Client: My target is the bacterial large ribosomal RNA subunit accumulation protein YceD: MGKSLNRDYIIPIKGLSIGRHQYGFSIDNSFFEGFENSEILKASLNVEVELVRETTWIKLESKIKGEVMVECDRCLDEFMLPVDTTAGLIVKFVRNEDEDDDDAIITLDPTETELDLKQFFYDYICLSLPLQKIHKEGECNPEMIAKLKSVAGEKVVKENGSPFDKLKNLLN

The starting design is a 66-residue minibinder: SPRRRRLKREIDRLMREKLDQYEERGGNPFVIRLLRKIIRNHEAAKSPALDFYRGRRFEAILEYYQ

The predicted pose of the binder on its target:
Amino acid sequence: MGKSLNRDYIIPIKGLSIGRHQYGFSIDNSFFEGFENSEILKASLNVEVELVRETTWIKLESKIKGEVMVECDRCLDEFMLPVDTTAGLIVKFVRNEDEDDDDAIITLDPTETELDLKQFFYDYICLSLPLQKIHKEGECNPEMIAKLKSVAGEKVVKENGSPFDKLKNLLN
Amino acid sequence: SPRRRRLKREIDRLMREKLDQYEERGGNPFVIRLLRKIIRNHEAAKSPALDFYRGRRFEAILEYYQ
Repeated sequence: MGKSLNRDYIIPIKGLSIGRHQYGFSIDNSFFEGFENSEILKASLNVEVELVRETTWIKLESKIKGEVMVECDRCLDEFMLPVDTTAGLIVKFVRNEDEDDDDAIITLDPTETELDLKQFFYDYICLSLPLQKIHKEGECNPEMIAKLKSVAGEKVVKENGSPFDKLKNLLN
Repeated sequence: SPRRRRLKREIDRLMREKLDQYEERGGNPFVIRLLRKIIRNHEAAKSPALDFYRGRRFEAILEYYQ
């Protein structure tokens, strides 16, 4: 029996001609079943990939559009969030490559024949979502709001000085 | 990558430290549930950008409910 299910998000790259190539993918609920503890509960997304093949690298640009279901941080009811994002990836072909910590650059052994995009799609779908996953004003379940005694009012936006931002120095 | 693993561990440590402090002060059980979900989700990430996103998400929730 052919077991090619793991290739839903795989691009064959052996023998790929120099130039532009286009690929399409659909992401549904089953995509997220492989990611333990995913905050995304259900999904209906389309992905359009433009791949540019060069002699020593591949560049991908992925447009991801649709909706995902998440739990509201305020009322705990499930609701749909839109996704409309573009994600870039550069693939370099190097032998015996040391580590590469760049999110948008990965390395592959030149003998690799396939490019698996599943983890890349997961990461960038998650990154496209807002930090607070809450309903629009007035759409939360009022019974849950009363029970949780949610903080009313103004949103506080912090841009700088996060303790988590200071950890970026570990990448230098 | 050793640096990515170190970064991931430090973000996880900071989140757990802040959660422990919140729990010790008698934190809201629903908030604790949300924060624990974020910590568990952090383990699946494979990119530093997503690790940073999880930390900022954790902080945003903690501050919203303080």

How does it sit?

Consultant: Every structure and every effect on binding here is a computed prediction, not a measurement. The binder has three helices. Helix 1 lays Leu7, Ile11 and Leu14 against a hydrophobic target patch formed by Phe164, Leu167, Leu170 and Leu171. Helix 2 meets the target's Asn37, Glu39 and Glu71. On helix 3, Leu50 and Tyr53 rest on target Leu127, while Arg57 forms salt bridges with target Glu39 and Asp73. Each step modifies the template, meaning the best design so far.

Client: What do R4S and R57L do?

Consultant: They are predicted to be strongly deleterious. Binder Arg4 only grazes the target, whereas Arg57 adds a hydrogen bond to the target's Leu131 backbone to its salt bridges. Leucine can supply neither interaction, which is the likely problem, though the variant has no reliable placement to inspect.

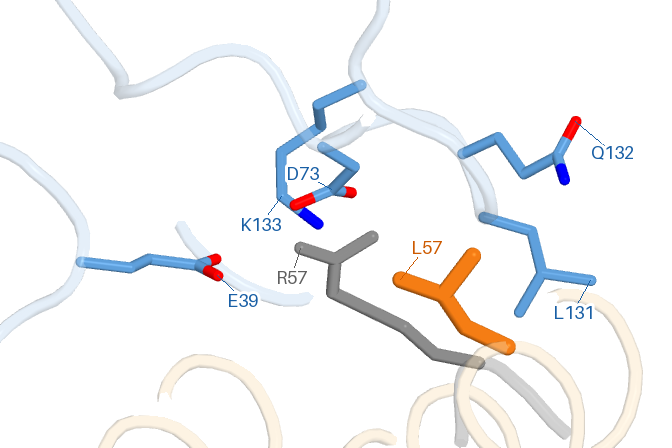
R57L is shown near target Glu39, Asp73 and Leu131, with the old side chain gray, the new one orange and target residues blue. Each close-up shows one of several predicted models, with close polar atoms joined by dashes; a bond that most other predictions lack is treated as absent in the text.

Client: And S47K with P48A, where helix 3 begins?

Consultant: This step is also predicted to be strongly deleterious, leaving the binding mode uncertain. In the template, Ser47 brushes target Asp103 and Asp123, and Pro48 touches target Leu171. Serine followed by proline often starts a helix well, so the changes may disturb the local structure.

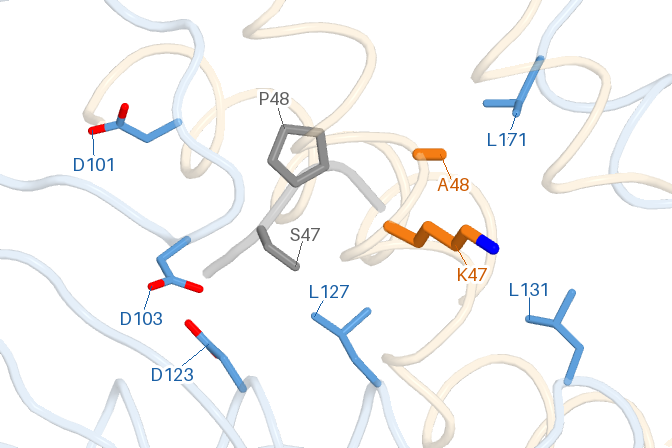
P48A and S47K appear with target Asp103, Asp123 and Leu171.

Client: What about R4K with P48F?

Consultant: The prediction is strongly deleterious, with no dependable pose. Lysine keeps the charge at binder position 4, so suspicion falls on replacing the compact, rigid Pro48 with a bulky ring. Neither change is isolated, however.

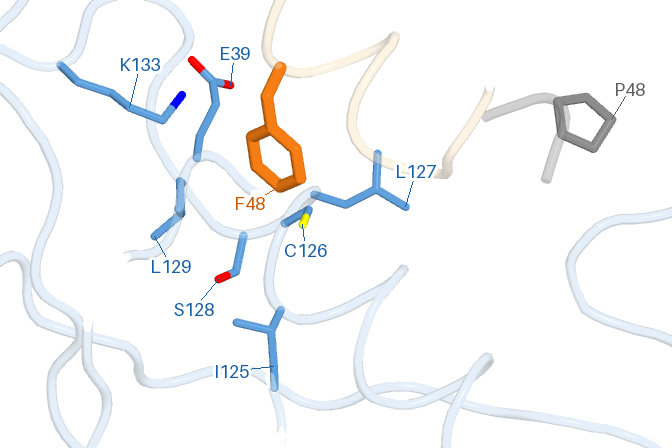
P48F is laid onto the template's pose, near target Cys126, Leu127 and Leu129.

Client: How do R40L and L50P fare?

Consultant: They are predicted to be highly deleterious, and the binder cannot be placed with confidence. Its Arg40 normally lies against target Asn37, and its Leu50 against target Asp123, Cys126 and Leu127. Proline probably gives up that packing and may distort helix 3.

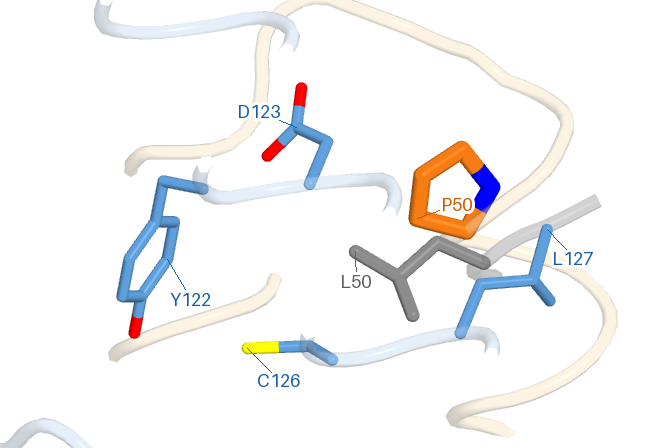
L50P is shown beside target Asp123, Cys126 and Leu127.

Client: Next, I11F and Y53W?

Consultant: That pair is predicted to be deleterious. Binder Tyr53 hydrogen-bonds to target Lys133 and the backbone of Leu129 and Pro130. Tryptophan keeps the packing on target Leu127 and Leu131 but loses those bonds, plausibly for want of the hydroxyl. The binder shifts, and its Phe11 and Leu7 lose hold of the hydrophobic patch. The starting design remains the template.

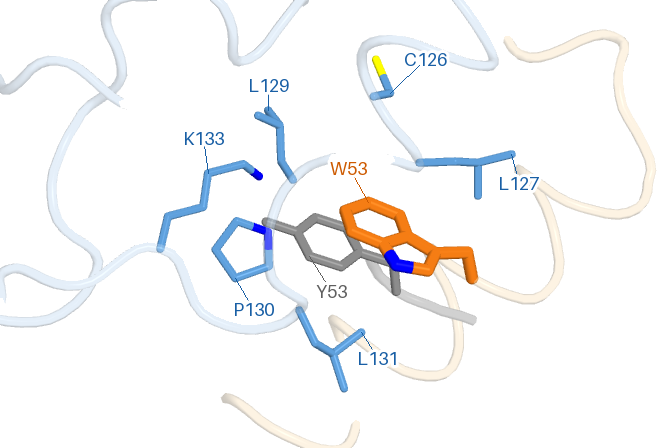
Y53W sits among target Leu127, Pro130, Leu131 and Lys133.

Client: What happens with K18L and Y64E?

Consultant: Together they are predicted to be beneficial, and both enter the template. On helix 1, Lys18 hardly reaches target Pro163, whereas leucine packs against target Phe164. On helix 3, Tyr64's hydrogen bond to target Arg74 gives way to a glutamate salt bridge, plus a hydrogen bond to target Gln132. Each new side chain suits its surroundings, so either could account for the gain.

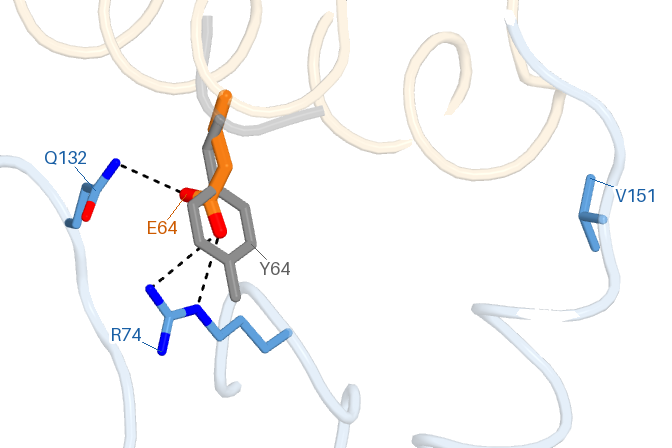
Y64E is shown with target Arg74 and Gln132.

Client: And G55A with E59A, on helix 3?

Consultant: The predicted effect is neutral, so the template stays. Binder Ala55 reaches target Leu171, while removing Glu59 costs a hydrogen bond to target Ser162 and packing on Phe164. The pose moves, and gains may offset losses.

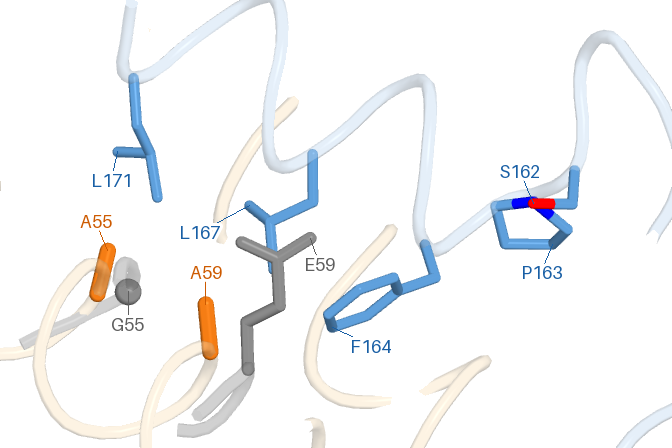
E59A and G55A appear near target Ser162, Phe164 and Leu171.

Client: What of I11E and Y53D?

Consultant: These are predicted to be deleterious. In a shifted pose, binder residue 11 leaves target Phe164 and Leu167 for Leu171. Binder Asp53 still touches target Leu127 but makes none of tyrosine's hydrogen bonds. Both changes put charge against hydrophobic surface, which is probably costly.

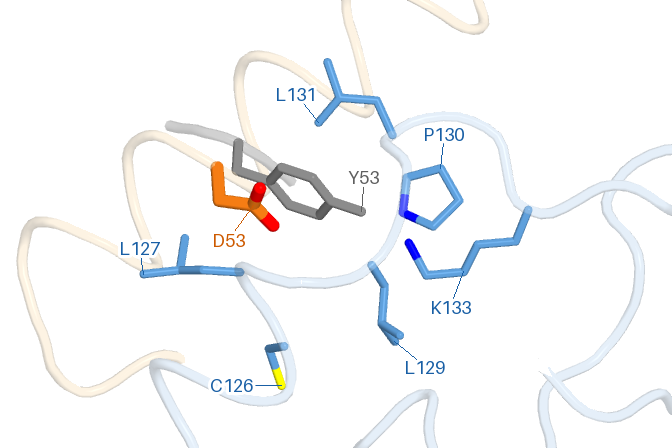
Y53D is shown with target Leu127, Pro130 and Lys133.

Client: How about R40Q and A60D?

Consultant: A strongly deleterious effect is predicted, without a trustworthy pose. In the template, Arg40 contacts target Asn37 and Ala60 just reaches target Gln132. Aspartate is a poorer helix former than alanine, and both changes make the binder less positive near an acidic surface, but the cause is uncertain.

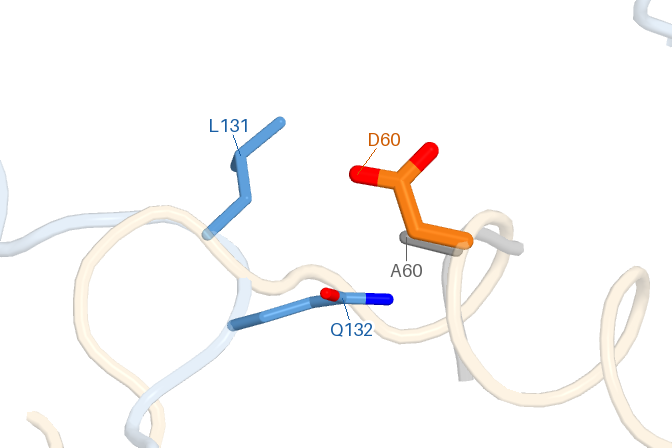
A60D is laid onto the template's pose beside target Leu131 and Gln132.

Client: What do L14M and R57K give?

Consultant: They are predicted to be strongly deleterious. Binder Met14 keeps leucine's contacts with target Pro163 and Phe164 and adds Leu167. Binder Lys57 retains the salt bridges but loses the hydrogen bond to the target's Leu131 backbone, and binder Tyr53 loses its bond to target Leu129. This suggests that arginine's branched hydrogen-bonding group matters beyond its charge, although methionine may contribute.

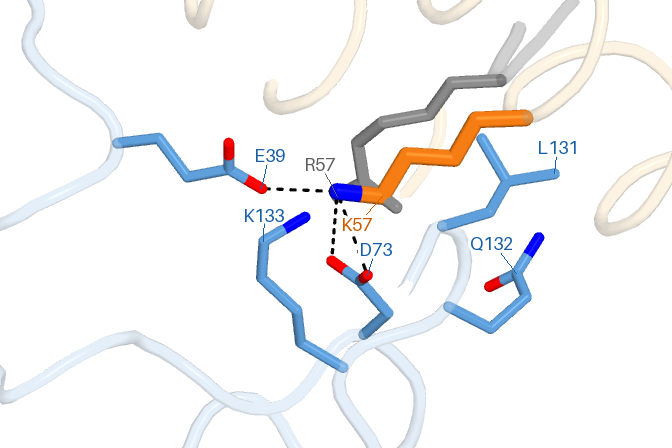
R57K appears with target Glu39, Asp73 and Leu131.

Client: And R4W with Y65Q, near the binder's ends?

Consultant: This step is predicted to be neutral and is not kept. Binder Arg4's hydrogen bond to the target's Asp101 backbone goes, as does Tyr65's light touch on target Asp73 and Arg74. The pose shifts and neither replacement makes a lasting contact, so both positions seem peripheral.

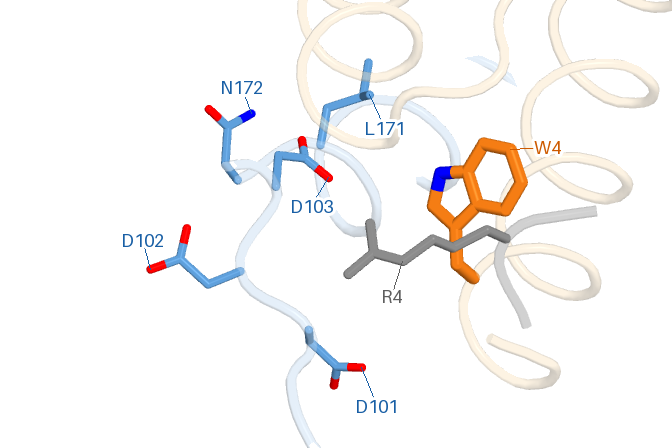
R4W is shown with target Asp101, Asp103 and Asn172.

Client: On helix 2, what about L34F and I38L?

Consultant: The combination is predicted to be deleterious. Binder residue 34 trades target Asp73 for Glu71 and Leu76, and Leu38 presses on target Glu39, which isoleucine only skims. Elsewhere, binder Glu64 loses its hydrogen bond to target Gln132. The larger ring may disturb the fit, but the contacts give no clear explanation.

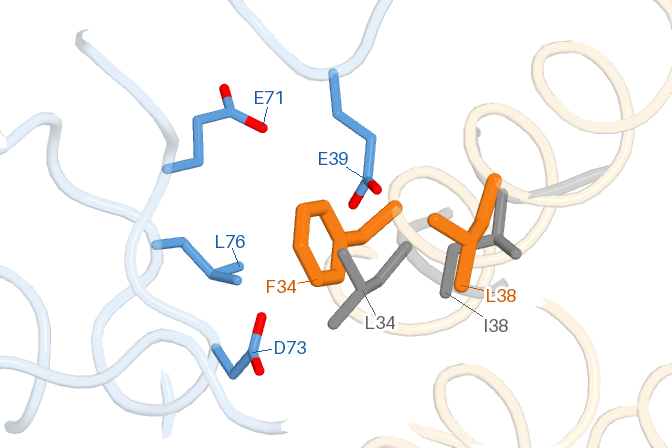
L34F and I38L appear with target Glu39, Glu71, Asp73 and Leu76.

Client: How do F52L and A60K compare?

Consultant: They are predicted to be neutral, leaving the template as it is. Binder Phe52 lies against target Phe164, Lys168 and Leu171, and the smaller leucine keeps only Lys168. Binder Lys60 makes fuller contact with target Gln132 than alanine does, perhaps compensating.

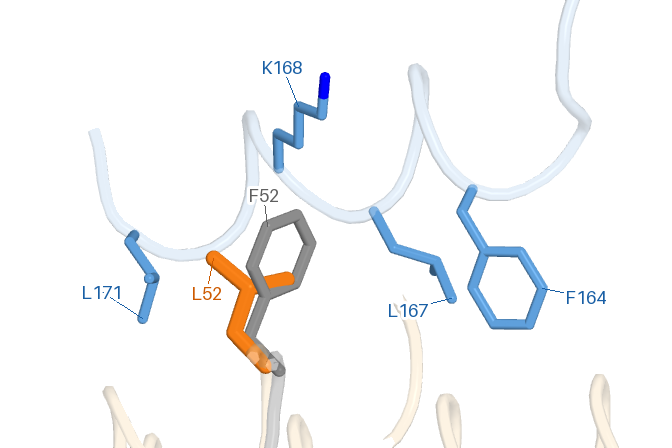
F52L is shown near target Phe164, Lys168 and Leu171.

Client: What about M15F with R57W?

Consultant: That is predicted to be severely deleterious, and no convincing pose emerges. Binder Met15 rests on target Phe164 in the template, where another hydrophobic residue seems reasonable. The likelier cause is binder Trp57, which is bulky and has no charge to pair with target Glu39 and Asp73.

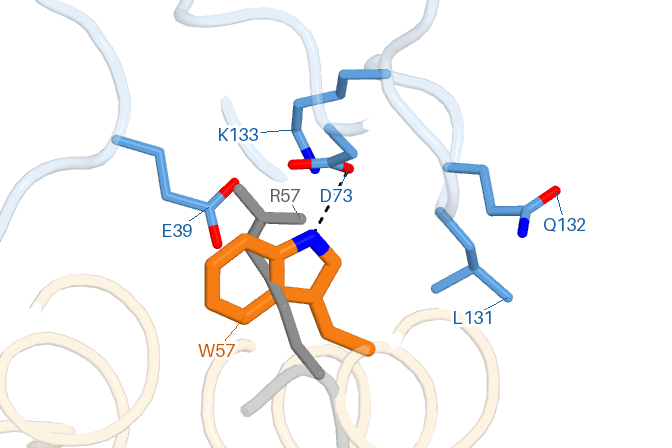
R57W sits among target Glu39, Asp73 and Lys133.

Client: And L7F with F52Q?

Consultant: The prediction is again strongly deleterious. Binder Leu7 and Phe52 both cover the hydrophobic patch around target Leu171. With a larger ring at one position and a polar amide at the other, the binder shifts and neither holds a contact. Disturbing both together may be more than the patch tolerates.

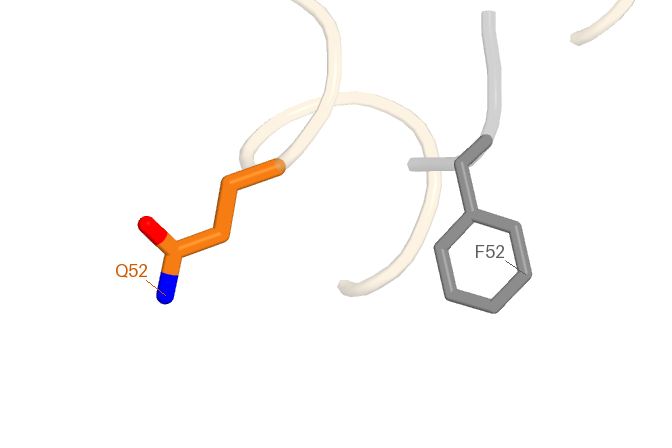
F52Q is shown with the earlier binder laid onto the new pose, with no target residue near enough to draw.

Client: What do L18A and R54W do?

Consultant: They are predicted to be beneficial, and both join the template. Binder Ala18 touches target Pro163 as well as Phe164, while Trp54 packs against target Glu39 in place of arginine's salt bridge. The pose shifts, bringing binder Ile11 onto target Leu170 and Leu171. Alanine may let that target helix settle differently, and tryptophan offers a broad packing face, but their contributions cannot be separated.

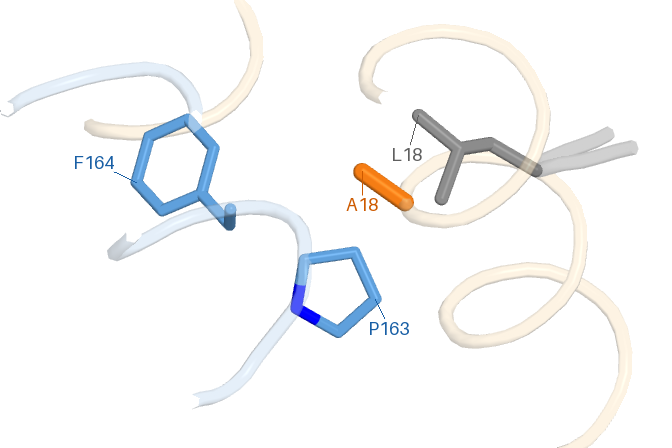
L18A appears beside target Pro163 and Phe164.

Client: Next, N28V and W54K?

Consultant: These are predicted to be strongly deleterious, with the binder's position unresolved. The template's loop residue Asn28 hydrogen-bonds to the backbone of target Leu148, which a valine side chain cannot do. Binder Lys54 also gives up tryptophan's ring, though positive charge alone is an unlikely cause, since earlier templates have arginine there.

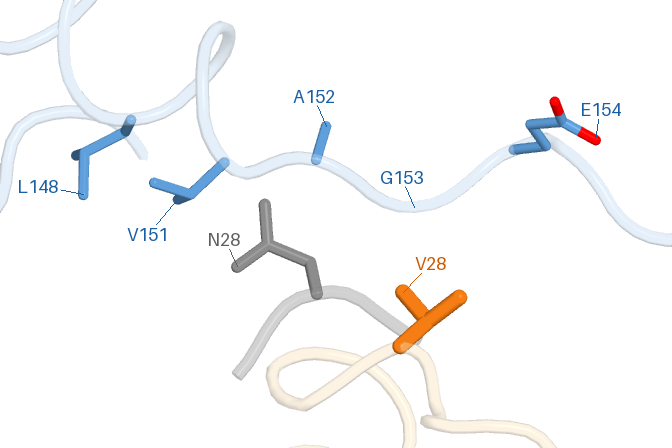
N28V is laid onto the template's pose near target Leu148 and Val151.

Client: How about R56P and Y65F?

Consultant: The pair is predicted to be highly deleterious. Binder Pro56 keeps arginine's contacts with target Leu131 and Leu171, and Phe65 sits more closely on target Asp73 and Arg74 than tyrosine does. Those contacts do not explain the drop. Proline in the middle of helix 3 probably strains the backbone beside binder Arg57.

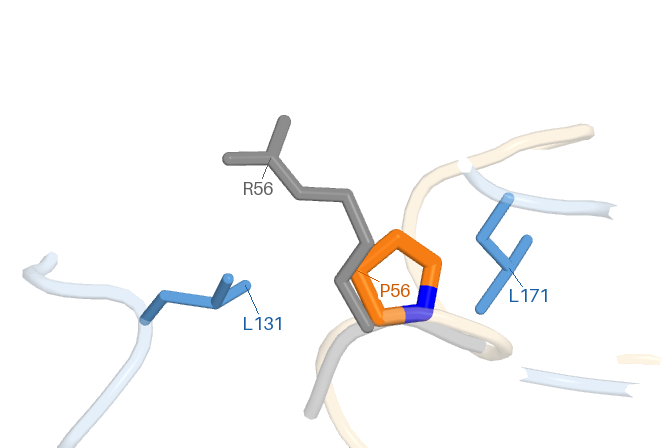
R56P is shown with target Leu131 and Leu171.

Client: And I11Y with N41Y?

Consultant: They are predicted to be strongly deleterious. Binder Tyr11 keeps isoleucine's contacts and adds target Leu167. Binder Tyr41 touches target Asn37 and Glu39 but loses asparagine's hydrogen bond to the Asn37 backbone. That loss, or crowding by either ring, may outweigh the added packing.

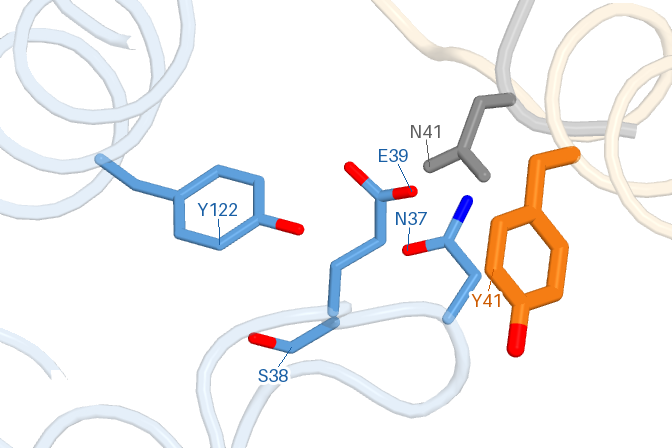
N41Y appears with target Asn37, Glu39 and Tyr122.

Client: Which design comes out best overall?

Consultant: The one that differs from the start by K18A, R54W and Y64E: SPRRRRLKREIDRLMREALDQYEERGGNPFVIRLLRKIIRNHEAAKSPALDFYWGRRFEAILEEYQ

It is predicted to bind far better than the starting design, and its interface is modelled with confidence.

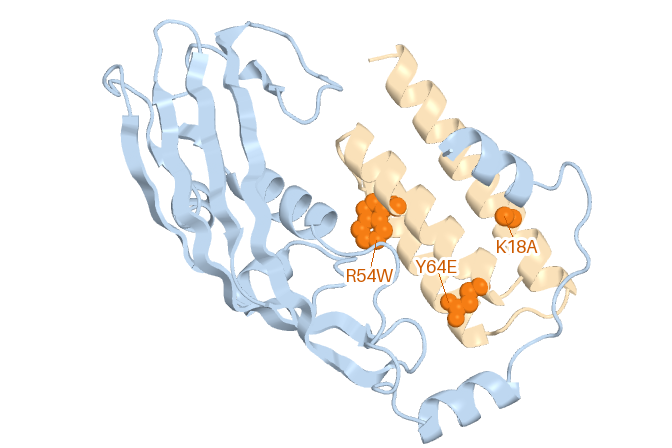
The final complex is shown with the target pale blue, the binder pale orange and side chains that differ from the start as orange spheres.

Client: So what does this target want from a binder?

Consultant: The predictions favor an intact helix 3 carrying Arg57 and Tyr53. Arginine pairs with target Glu39 and Asp73 while also bonding to the backbone, and tyrosine combines packing on target Leu127 and Leu131 with hydrogen bonds. Every variant replacing either fares worse, though always alongside a second change.

They also favor aliphatic side chains at binder positions 7, 11 and 14, facing the target's hydrophobic helix, and a nonpolar residue at 52. The gains come in pairs: a nonpolar residue at binder position 18 with Glu64 opposite target Arg74, then a small alanine at 18 with Trp54 against target Glu39. Binder Asn28 and Asn41, which bond to the target's backbone, look worth keeping, as do Arg40, Pro48 and Leu50. Binder positions 4 and 65 seem more forgiving.

The predictions argue against new prolines in helix 3, acidic residues against hydrophobic surface, and bulky rings at binder positions 7, 11, 34 and 41. Even a change that keeps the charge or adds contacts deserves caution when it costs a hydrogen bond to the target's backbone at the center of the interface.